The target is a putative FlgJ-like protein from Legionella.

Target sequence: MNTGCNSITPHPQLLEVLFACRQRSARVFNDVLGLHDVDHLAIGFVSPQQQLLILSSTPALEFNLFSRHLWRFDQSYSLTWITKQGFAGWQSLYHPACYHELFYYKQLKTHYRRGHSLAVANKHQPLVFSYASHKDTETGDISRDLGKMGYYCAQLLQPLVEPLGF

Starting binder: NSKRIKKLIKAMLEYFAEDYSGKDRKILLEIIEKAESMSTEDLISLLESVIDESDDDDLAYYLRQLVKILSQ

The predicted pose of the binder on its target:
Amino acid sequence: MNTGCNSITPHPQLLEVLFACRQRSARVFNDVLGLHDVDHLAIGFVSPQQQLLILSSTPALEFNLFSRHLWRFDQSYSLTWITKQGFAGWQSLYHPACYHELFYYKQLKTHYRRGHSLAVANKHQPLVFSYASHKDTETGDISRDLGKMGYYCAQLLQPLVEPLGF
Amino acid sequence: NSKRIKKLIKAMLEYFAEDYSGKDRKILLEIIEKAESMSTEDLISLLESVIDESDDDDLAYYLRQLVKILSQ
């Protein structure tokens, strides 16, 4: 868990970008959704100032995480985990203090049976790809598929976050 | 500032309305249509009245968050 000066914080305009860019981001996500049973994809961008912006195919998911302050207990948004460039199932990333709430808002409420997060670096920029499916079964290498889908979307979505220093 | 915040409120309502039908959807679309012509105080009062009448916990929560944004 990252604390102090090495933590990630939400950019002040996270909610604005999440919703105001929805139609543009949805066109990009629609190029990949449905492949490999992926029903949800979100891209987290980390700025040099360690701020977070997210573009999401399911903005309500992130809205609940950030408005309810649950994101602090989702280790997929911890700088420590992101810099390890890990791949993990969502349940393994829920801090025990808020496990039930995170499971409810990310999986039960959304009906996402499976979720995974993948941390990568694009050049020098940390990125977090978050994906989910309504189905309980996997069809292929989830890590590789998420990486391909996430990278494709991140490259096309980058111009939406560049004006804010990302 | 007020204009930018009302644009955000509209974008959020448009998204939330996609998950609703019937009366709830109709109410959300009416708010979207009126939001920019209403004073902030009147918009807050309208949202609070919809919250009080709502049978849907998620809708009520979303609208409370919009009231918080408008009340800053």
């Amino acid at each position: 868990m990252n604390t102090g000066c090495n933590s990630i914080t939400p950019h002040p305009q996270l909610l604005e970008v999440l919703f105001a860019c929805r139609q543009r981001s949805a066109r990009v996500f629609n190029d990949v959704l449905g492949l490999h049973d992926v029903d949800h994809l979100a891209i987290g961008f980390v700025s040099p100032q360690q701020q977070l912006l997210i573009l999401s195919s399911t903005p309500a998911l992130e809205f609940n995480l950030f408005s309810r302050h649950l994101w602090r207990f989702d280790q997929s948004y911890s700088l420590t985990w992101i810099t390890k460039q890990g791949f993990a199932g969502w349940q393994s990333l829920y801090h025990p203090a808020c496990y039930h709430e995170l499971f409810y808002y990310k999986q039960l409420k959304t009906h996402y049976r499976r979720g995974h997060s993948l941390a990568v670096a694009n050049k020098h920029q940390p990125l977090v790809f978050s994906y989910a499916s309504h189905k309980d079964t996997e069809t292929g290498d989830i890590s590789r598929d998420l990486g391909k889908m996430g990278y494709y979307c991140a490259q096309l979505l980058q111009p939406l976050v560049e004006p804010l220093g990302f | 500032n007020s204009k930018r915040i009302k644009k955000l409120i509209k974008a959020m309502l448009e998204y939330f309305a996609e998950d609703y039908s019937g009366k709830d959807r109709k109410i959300l679309l009416e708010i979207i249509e009126k939001a920019e012509s209403m004073s902030t105080e009147d918009l807050i009062s309208l949202l609070e009245s919809v919250i009080d009448e709502s049978d849907d916990d998620d809708l009520a929560y979303y609208l409370r968050q919009l009231v918080k944004i408008l009340s800053q």

None of these binders has been made or assayed; all structures and binding effects are predictions.

The first variant combines R4Y, Y15A and F16L in helix 1 of the starting binder, the initial template. R4 forms a salt bridge with target E16, Y15 lies against target F19, R22, P59 and A60, and F16 also touches target F19. Predicted affinity falls sharply, and no reliable complex is obtained. Removing two aromatic rings around F19 is a plausible cause, although the salt bridge is removed at the same time.

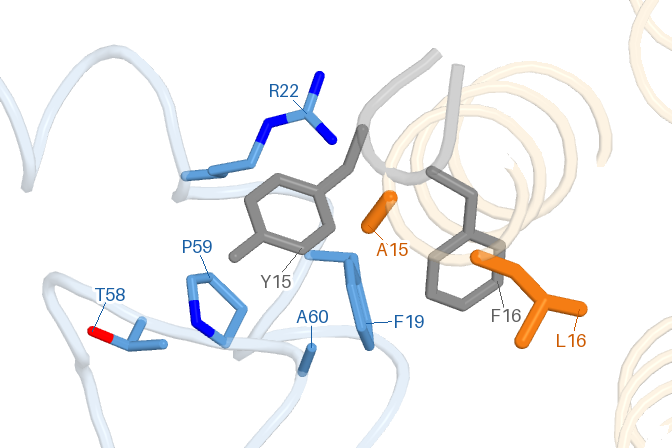
Y15A and F16L near target F19, R22, P59 and A60, with old side chains in gray, new ones in orange and target residues in blue. These views use one predicted model apiece and draw its polar contacts as dashes; the description keeps to bonds found in a majority of the models.

The second variant carries F16L alone, replacing a ring that rests on target F19. The modelled interaction gets much weaker, and the binder's placement is uncertain. Since leucine is also hydrophobic, the size or flat face of phenylalanine probably matters here.

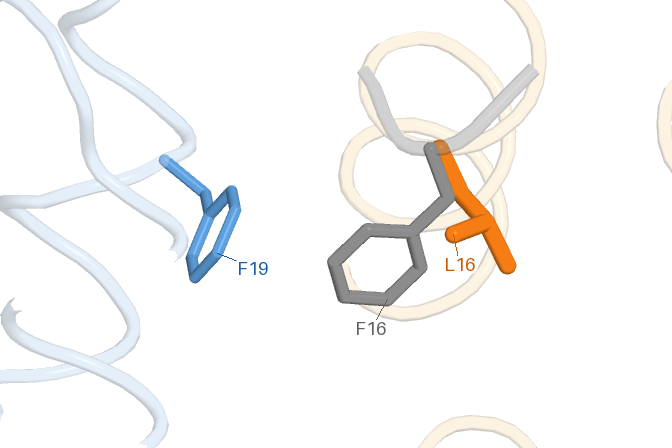
F16L beside target F19, overlaid on the template's pose.

L8I and A11Q in helix 1 are next combined with D58R in helix 4. In the template, L8 touches target E16, A11 touches target F19, and D58 pairs with target K109. The result is a large predicted loss, without a well-defined binding mode. Arginine would put a positive charge beside K109, but its effect cannot be separated from the other two mutations.

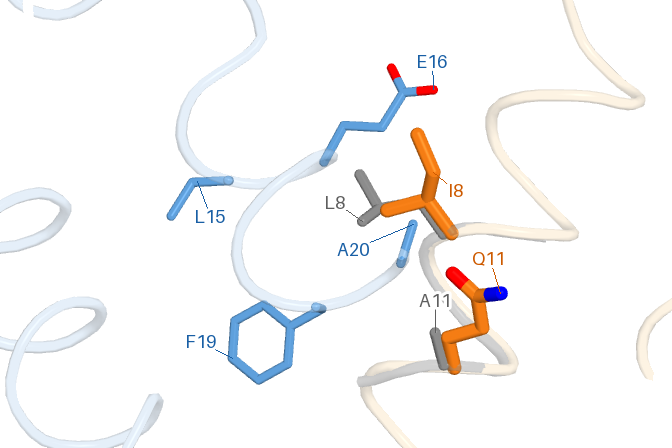
L8I and A11Q near target L15, E16, F19 and A20, overlaid on the template's pose.

A11F, Y61Q and Q65M alter both contact helices. A11 sits against target F19, Y61 hydrogen-bonds to target S67 and leans on R68, and Q65 contacts target F63. Computed binding goes down. The binder docks differently, with F11 on target Y151, Q61 on target L35, and M65 on target V32 and Y152. Added bulk beside F19 or loss of the ring at binder position 61 may disfavor the original arrangement.

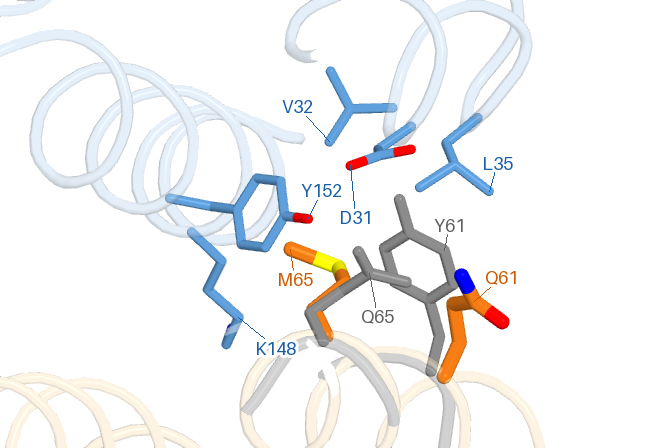
Y61Q and Q65M near target V32, L35 and Y152, with the template overlaid on the variant's pose.

D58W replaces the helix 4 aspartate that forms a salt bridge with target K109. This single mutation is expected to reduce affinity greatly. The complex is too uncertain to assign contacts, but tryptophan cannot pair its charge with lysine as aspartate does, being neutral, and its bulk may also be hard to accommodate.

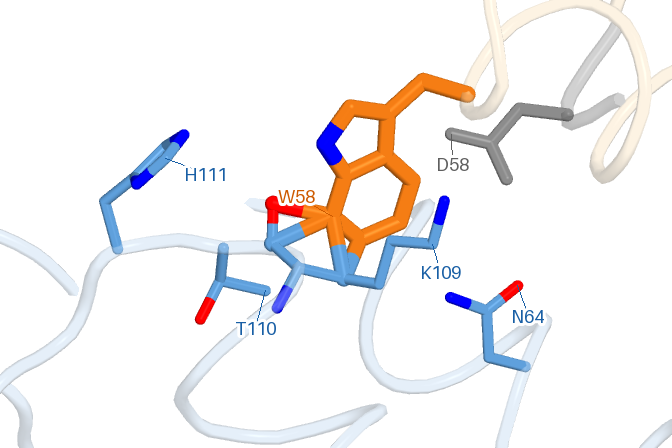
D58W with target N64, K109, T110 and H111.

In helix 1, L8H changes the leucine lying against target E16. Predicted affinity drops steeply, and the binder finds no dependable position. The polar imidazole is probably a poor substitute for a nonpolar side chain at this contact.

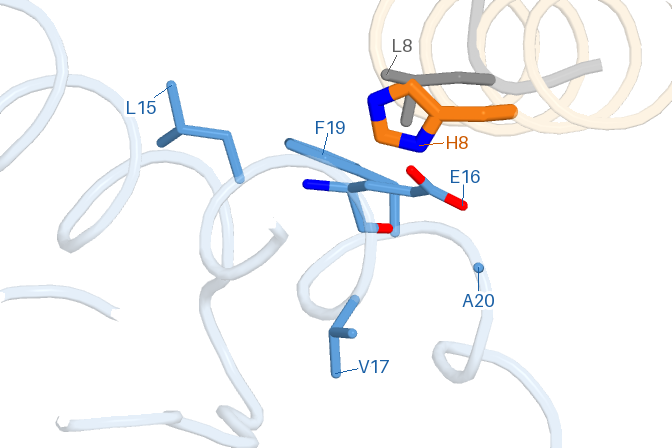
L8H with target L15, E16, V17, F19 and A20.

F16N returns to the binder phenylalanine that meets target F19. Computed binding goes far down, with no trustworthy pose. Together with F16L, this suggests that neither a small polar group nor an aliphatic one can stand in for the aromatic ring.

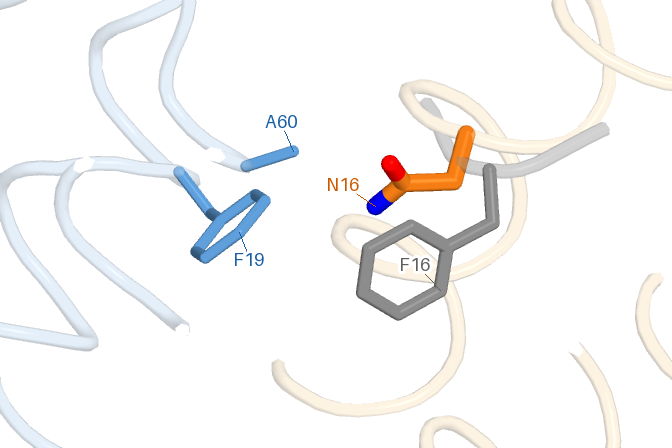
F16N near target F19 and A60, overlaid on the template's pose.

Y61H exchanges the helix 4 tyrosine that hydrogen-bonds to target S67 and touches R68. Predicted affinity rises, and this variant becomes the template. H61 keeps both interactions and also packs against S67. Elsewhere, binder D58 gains a salt bridge to target R68 and binder L8 reaches target F19 and A20, while binder R4 loses its salt bridge to target E16. The smaller ring may let the helices settle more closely while preserving the hydrogen bond.

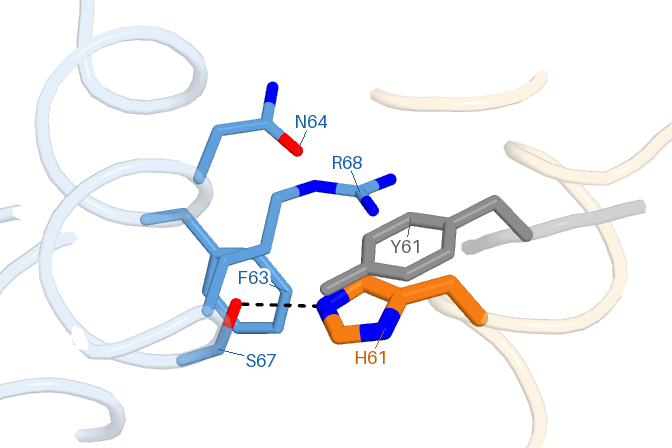
Y61H with target F63, N64, S67 and R68.

On this template, F16N, H61D and Y62S are introduced together. F16 contacts target F19 and F63, H61 engages target S67 and R68, and Y62 lies against target F63 and N64, hydrogen-bonding to the latter. The predicted loss is large. In a shifted pose, N16 has no stable partner and S62 only grazes target K109. D61 forms salt bridges with target R68 and K109, but binder D58 loses its own to R68. The new charge pairs apparently cannot make up for the removal of three rings.

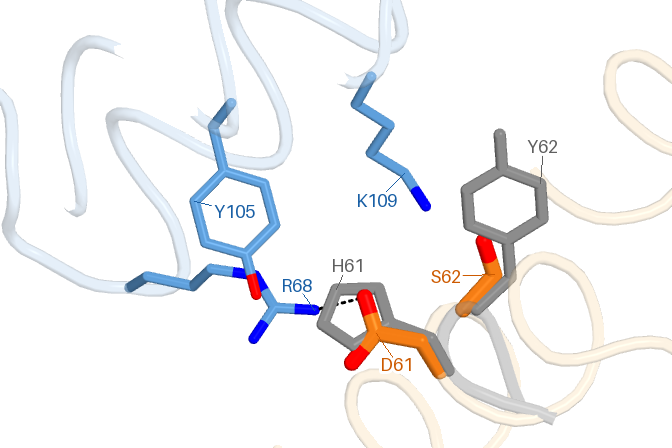
H61D and Y62S near target R68, Y105 and K109, with the template overlaid on the variant's pose.

Another variant carries R4M, Q65R and I69M. R4 only brushes target E16, Q65 rests on target F63 and S67, and I69 touches E16. The modelled interaction weakens substantially. M4 makes no lasting contact, R65 lies against target L15 and F63, and M69 stays on E16. Losing the S67 contact or adding positive charge to helix 4 could contribute, though no mutation is isolated.

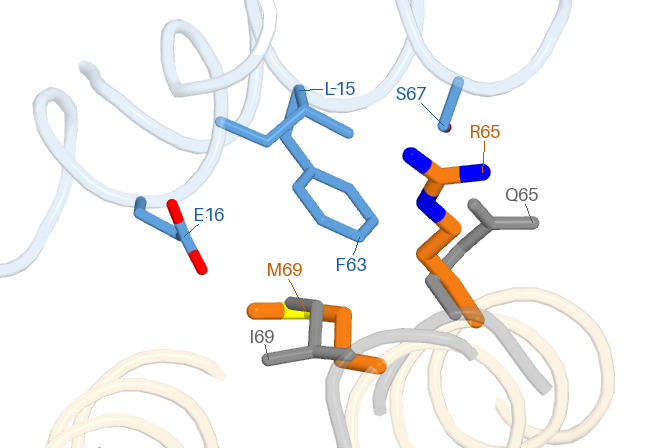
Q65R and I69M with target L15, E16, F63 and S67.

I5V, M12E and F16V all lie in helix 1, where I5 is just within reach of target E16 and both M12 and F16 press against target F19 and F63. Predicted affinity falls a long way, and no credible docking emerges. A carboxylate beside two phenylalanines would be costly to bury, and valine lacks the ring that binder position 16 appears to need.

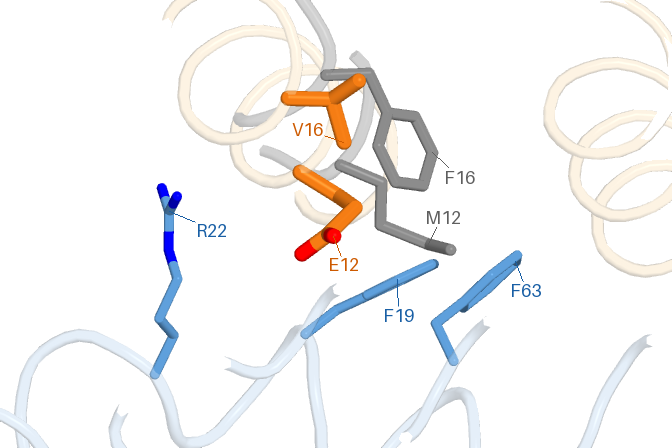
M12E and F16V with target F19, R22 and F63.

Q65N shortens the helix 4 amide side chain that touches target F63 and S67. Computed binding is essentially unchanged, and the template keeps Q65. N65 still contacts F63 but no longer reaches S67, which suggests that touching S67 from this position contributes little.

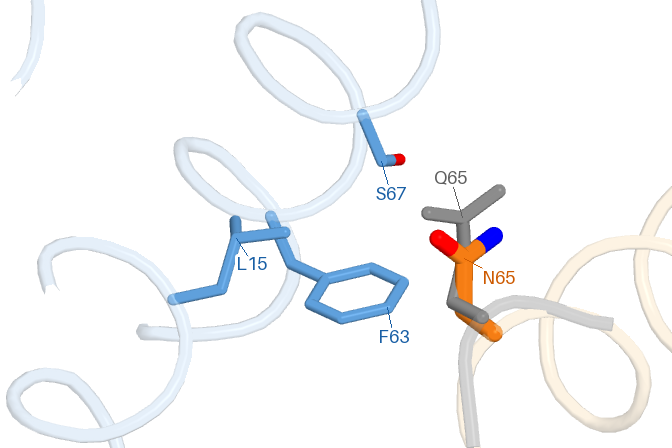
Q65N with target L15, F63 and S67.

H61N substitutes an amide for the imidazole that hydrogen-bonds to target S67 and sits against S67 and R68. The modelled interaction becomes far weaker. N61 retains the hydrogen bond and the R68 contact, and binder D57 gains a salt bridge to R68, but the packing against S67 is gone. A hydrogen bond alone thus seems insufficient, and the ring's shape probably matters as well.

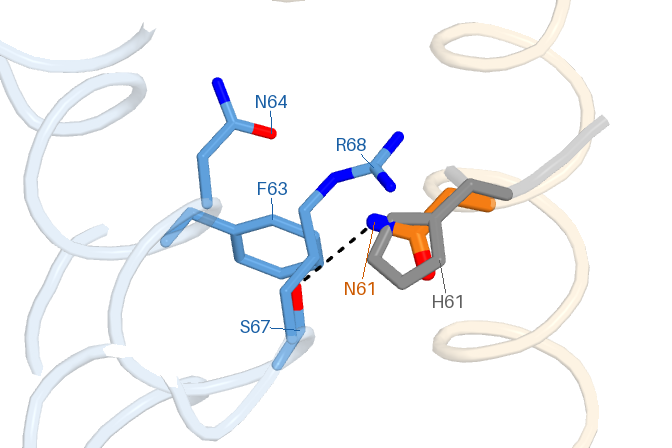
H61N with target F63, N64, S67 and R68.

The next combination is L8H, D58K and H61K. L8 contacts target E16, F19 and A20, D58 pairs with target R68 and K109, and H61 adjoins target S67 and R68. Together the mutations are expected to reduce affinity severely, and the binder cannot be placed with confidence. Two lysines facing a basic patch are likely to be repelled, although L8H alone already causes a large predicted loss in the starting binder.

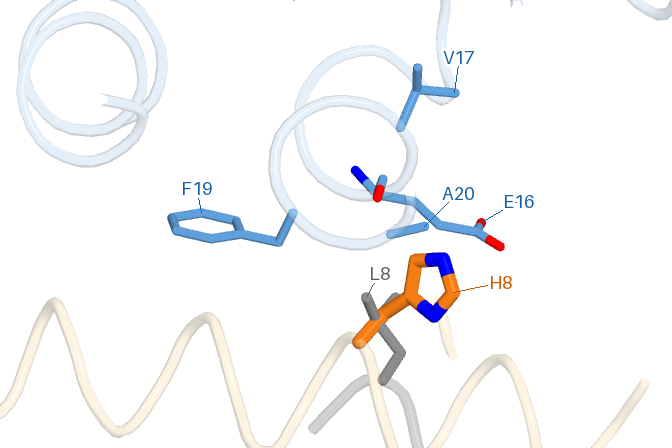
L8H with target E16, V17, F19 and A20.

L8M, M12F and D58A change, respectively, the leucine on target E16, F19 and A20, the methionine on target F19 and F63, and the aspartate bridging target R68 and K109. Computed binding drops markedly, leaving the new contacts undetermined. Alanine cannot form either salt bridge, and a rigid ring may not fit where flexible M12 does. Any of the three could be responsible.

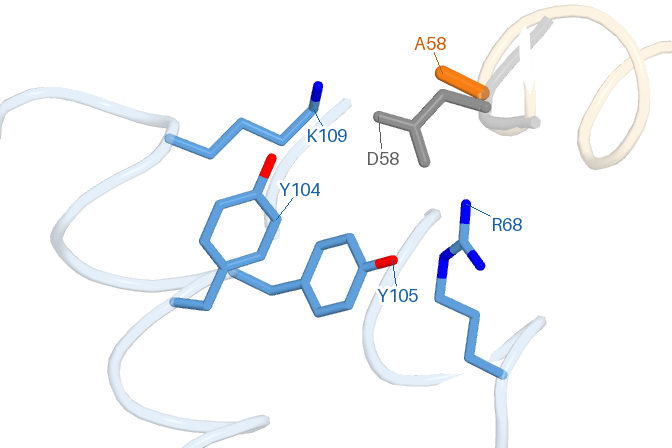
D58A near target R68, Y104, Y105 and K109, overlaid on the template's pose.

I5Y, L8W and H61W introduce large aromatic side chains. In the template, I5 has only marginal contact with target E16, L8 covers target E16, F19 and A20, and H61 meets target S67 and R68. Predicted affinity falls. Y5 now rests on E16, and both tryptophans keep their predecessors' partners, including the hydrogen bond to S67. Binder F16 gains target A60, while binder Y62 stops packing against target N64. These contacts do not clearly explain the result, though the extra bulk may disturb the fit.

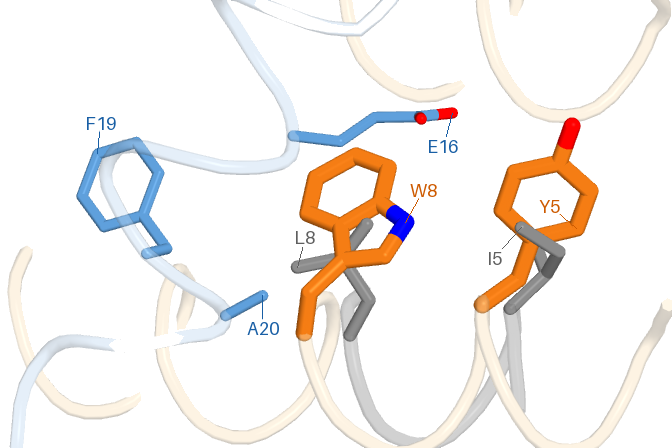
L8W and I5Y with target E16, F19 and A20.

K3E, K7R and L8F are made together in helix 1. Neither lysine has a persistent target contact, whereas L8 touches target E16, F19 and A20. The predicted gain is large, and all three mutations enter the template. F8 lies against E16 and F19, while E3 and R7 remain without stable partners. Binder R4 recovers its salt bridge to target E16, and binder A11 and F16 pick up contacts with target F19 and A60, respectively. Another nonpolar ring beside F19 is a plausible explanation, but L8F is not examined alone, and the other mutations could act indirectly.

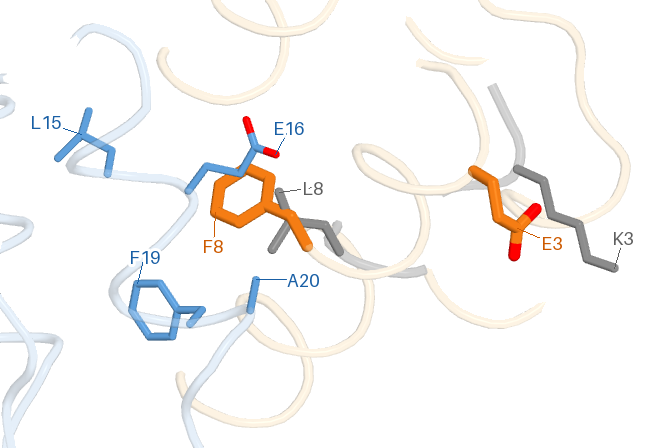
L8F and K3E with target L15, E16, F19 and A20.

R4K, Y15T and Q65V are applied to the updated template. R4 pairs with target E16, Y15 spans target F19, R22, P59 and A60, and Q65 touches target F63 and S67. Computed binding goes down sharply. K4 disengages, and V65 keeps only F63. T15 touches F19 and hydrogen-bonds to R22 but misses P59 and A60. Binder F16 also loses A60, while binder E18 gains a salt bridge to R22. Reduced coverage of P59 and A60 and the missing E16 salt bridge may both contribute.

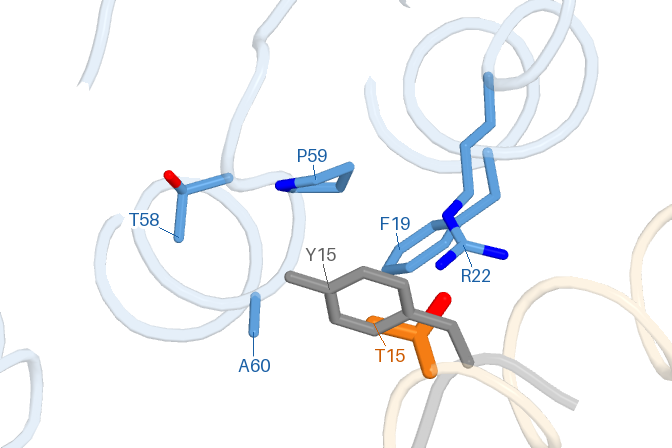
Y15T with target F19, R22, T58, P59 and A60.

Y15F removes just the hydroxyl from the tyrosine lying across target F19, R22, P59 and A60. The modelled interaction is much weaker. F15 keeps the same neighbors and binder E18 pairs with target R22, but binder A11 loses target F19 and binder F16 loses target A60. The hydroxyl may help seat helix 1, although no hydrogen bond from it to the target is identified, so the size of the effect is not fully explained.

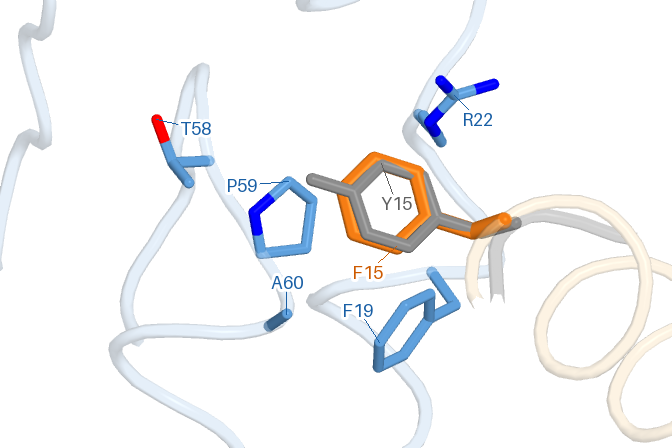
Y15F with target F19, R22, T58, P59 and A60.

The best design overall carries K3E, K7R, L8F and Y61H, and its predicted affinity is far above that of the starting binder.

Final binder: NSERIKRFIKAMLEYFAEDYSGKDRKILLEIIEKAESMSTEDLISLLESVIDESDDDDLAHYLRQLVKILSQ

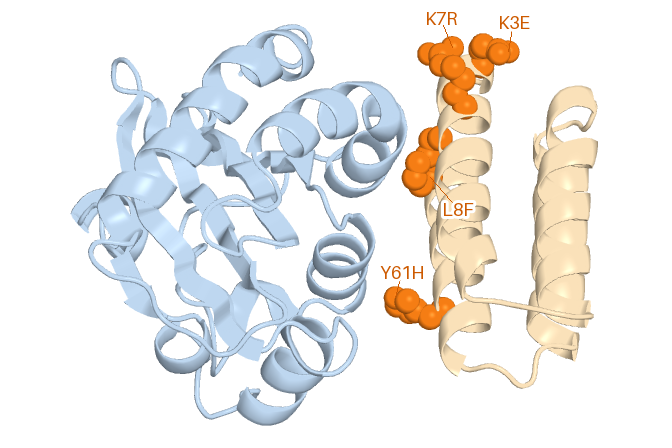
The final complex, with the target in pale blue, the binder in pale orange and side chains that differ from the start as orange spheres.

The predictions favor a binder that covers target F19 and F63 with nonpolar side chains and meets the flanking charges with opposite ones. In helix 1, F8, A11, M12, Y15 and F16 surround target F19, and R4 pairs with target E16. Single mutations support phenylalanine at position 16 over leucine or asparagine, and tyrosine at 15 over phenylalanine. Position 8 appears to prefer a nonpolar residue. The support for phenylalanine there, as for arginine at 4, alanine at 11 and methionine at 12, comes only from combined mutations.

In helix 4, the predictions favor aspartate at 58, facing target R68 and K109, and histidine at 61, whose compact ring both packs against target S67 and hydrogen-bonds to it. Binder Y62 adds contact with target F63 and a hydrogen bond to N64, though it is never varied alone, and position 65 accepts either glutamine or asparagine. The computed results argue against removing the rings at binder positions 15, 16 and 61, putting polar or charged groups at 8 and 12, and facing the target's basic patch with neutral or positive residues in place of D58. Extra bulk is no guarantee of a predicted gain, even when most contacts are preserved.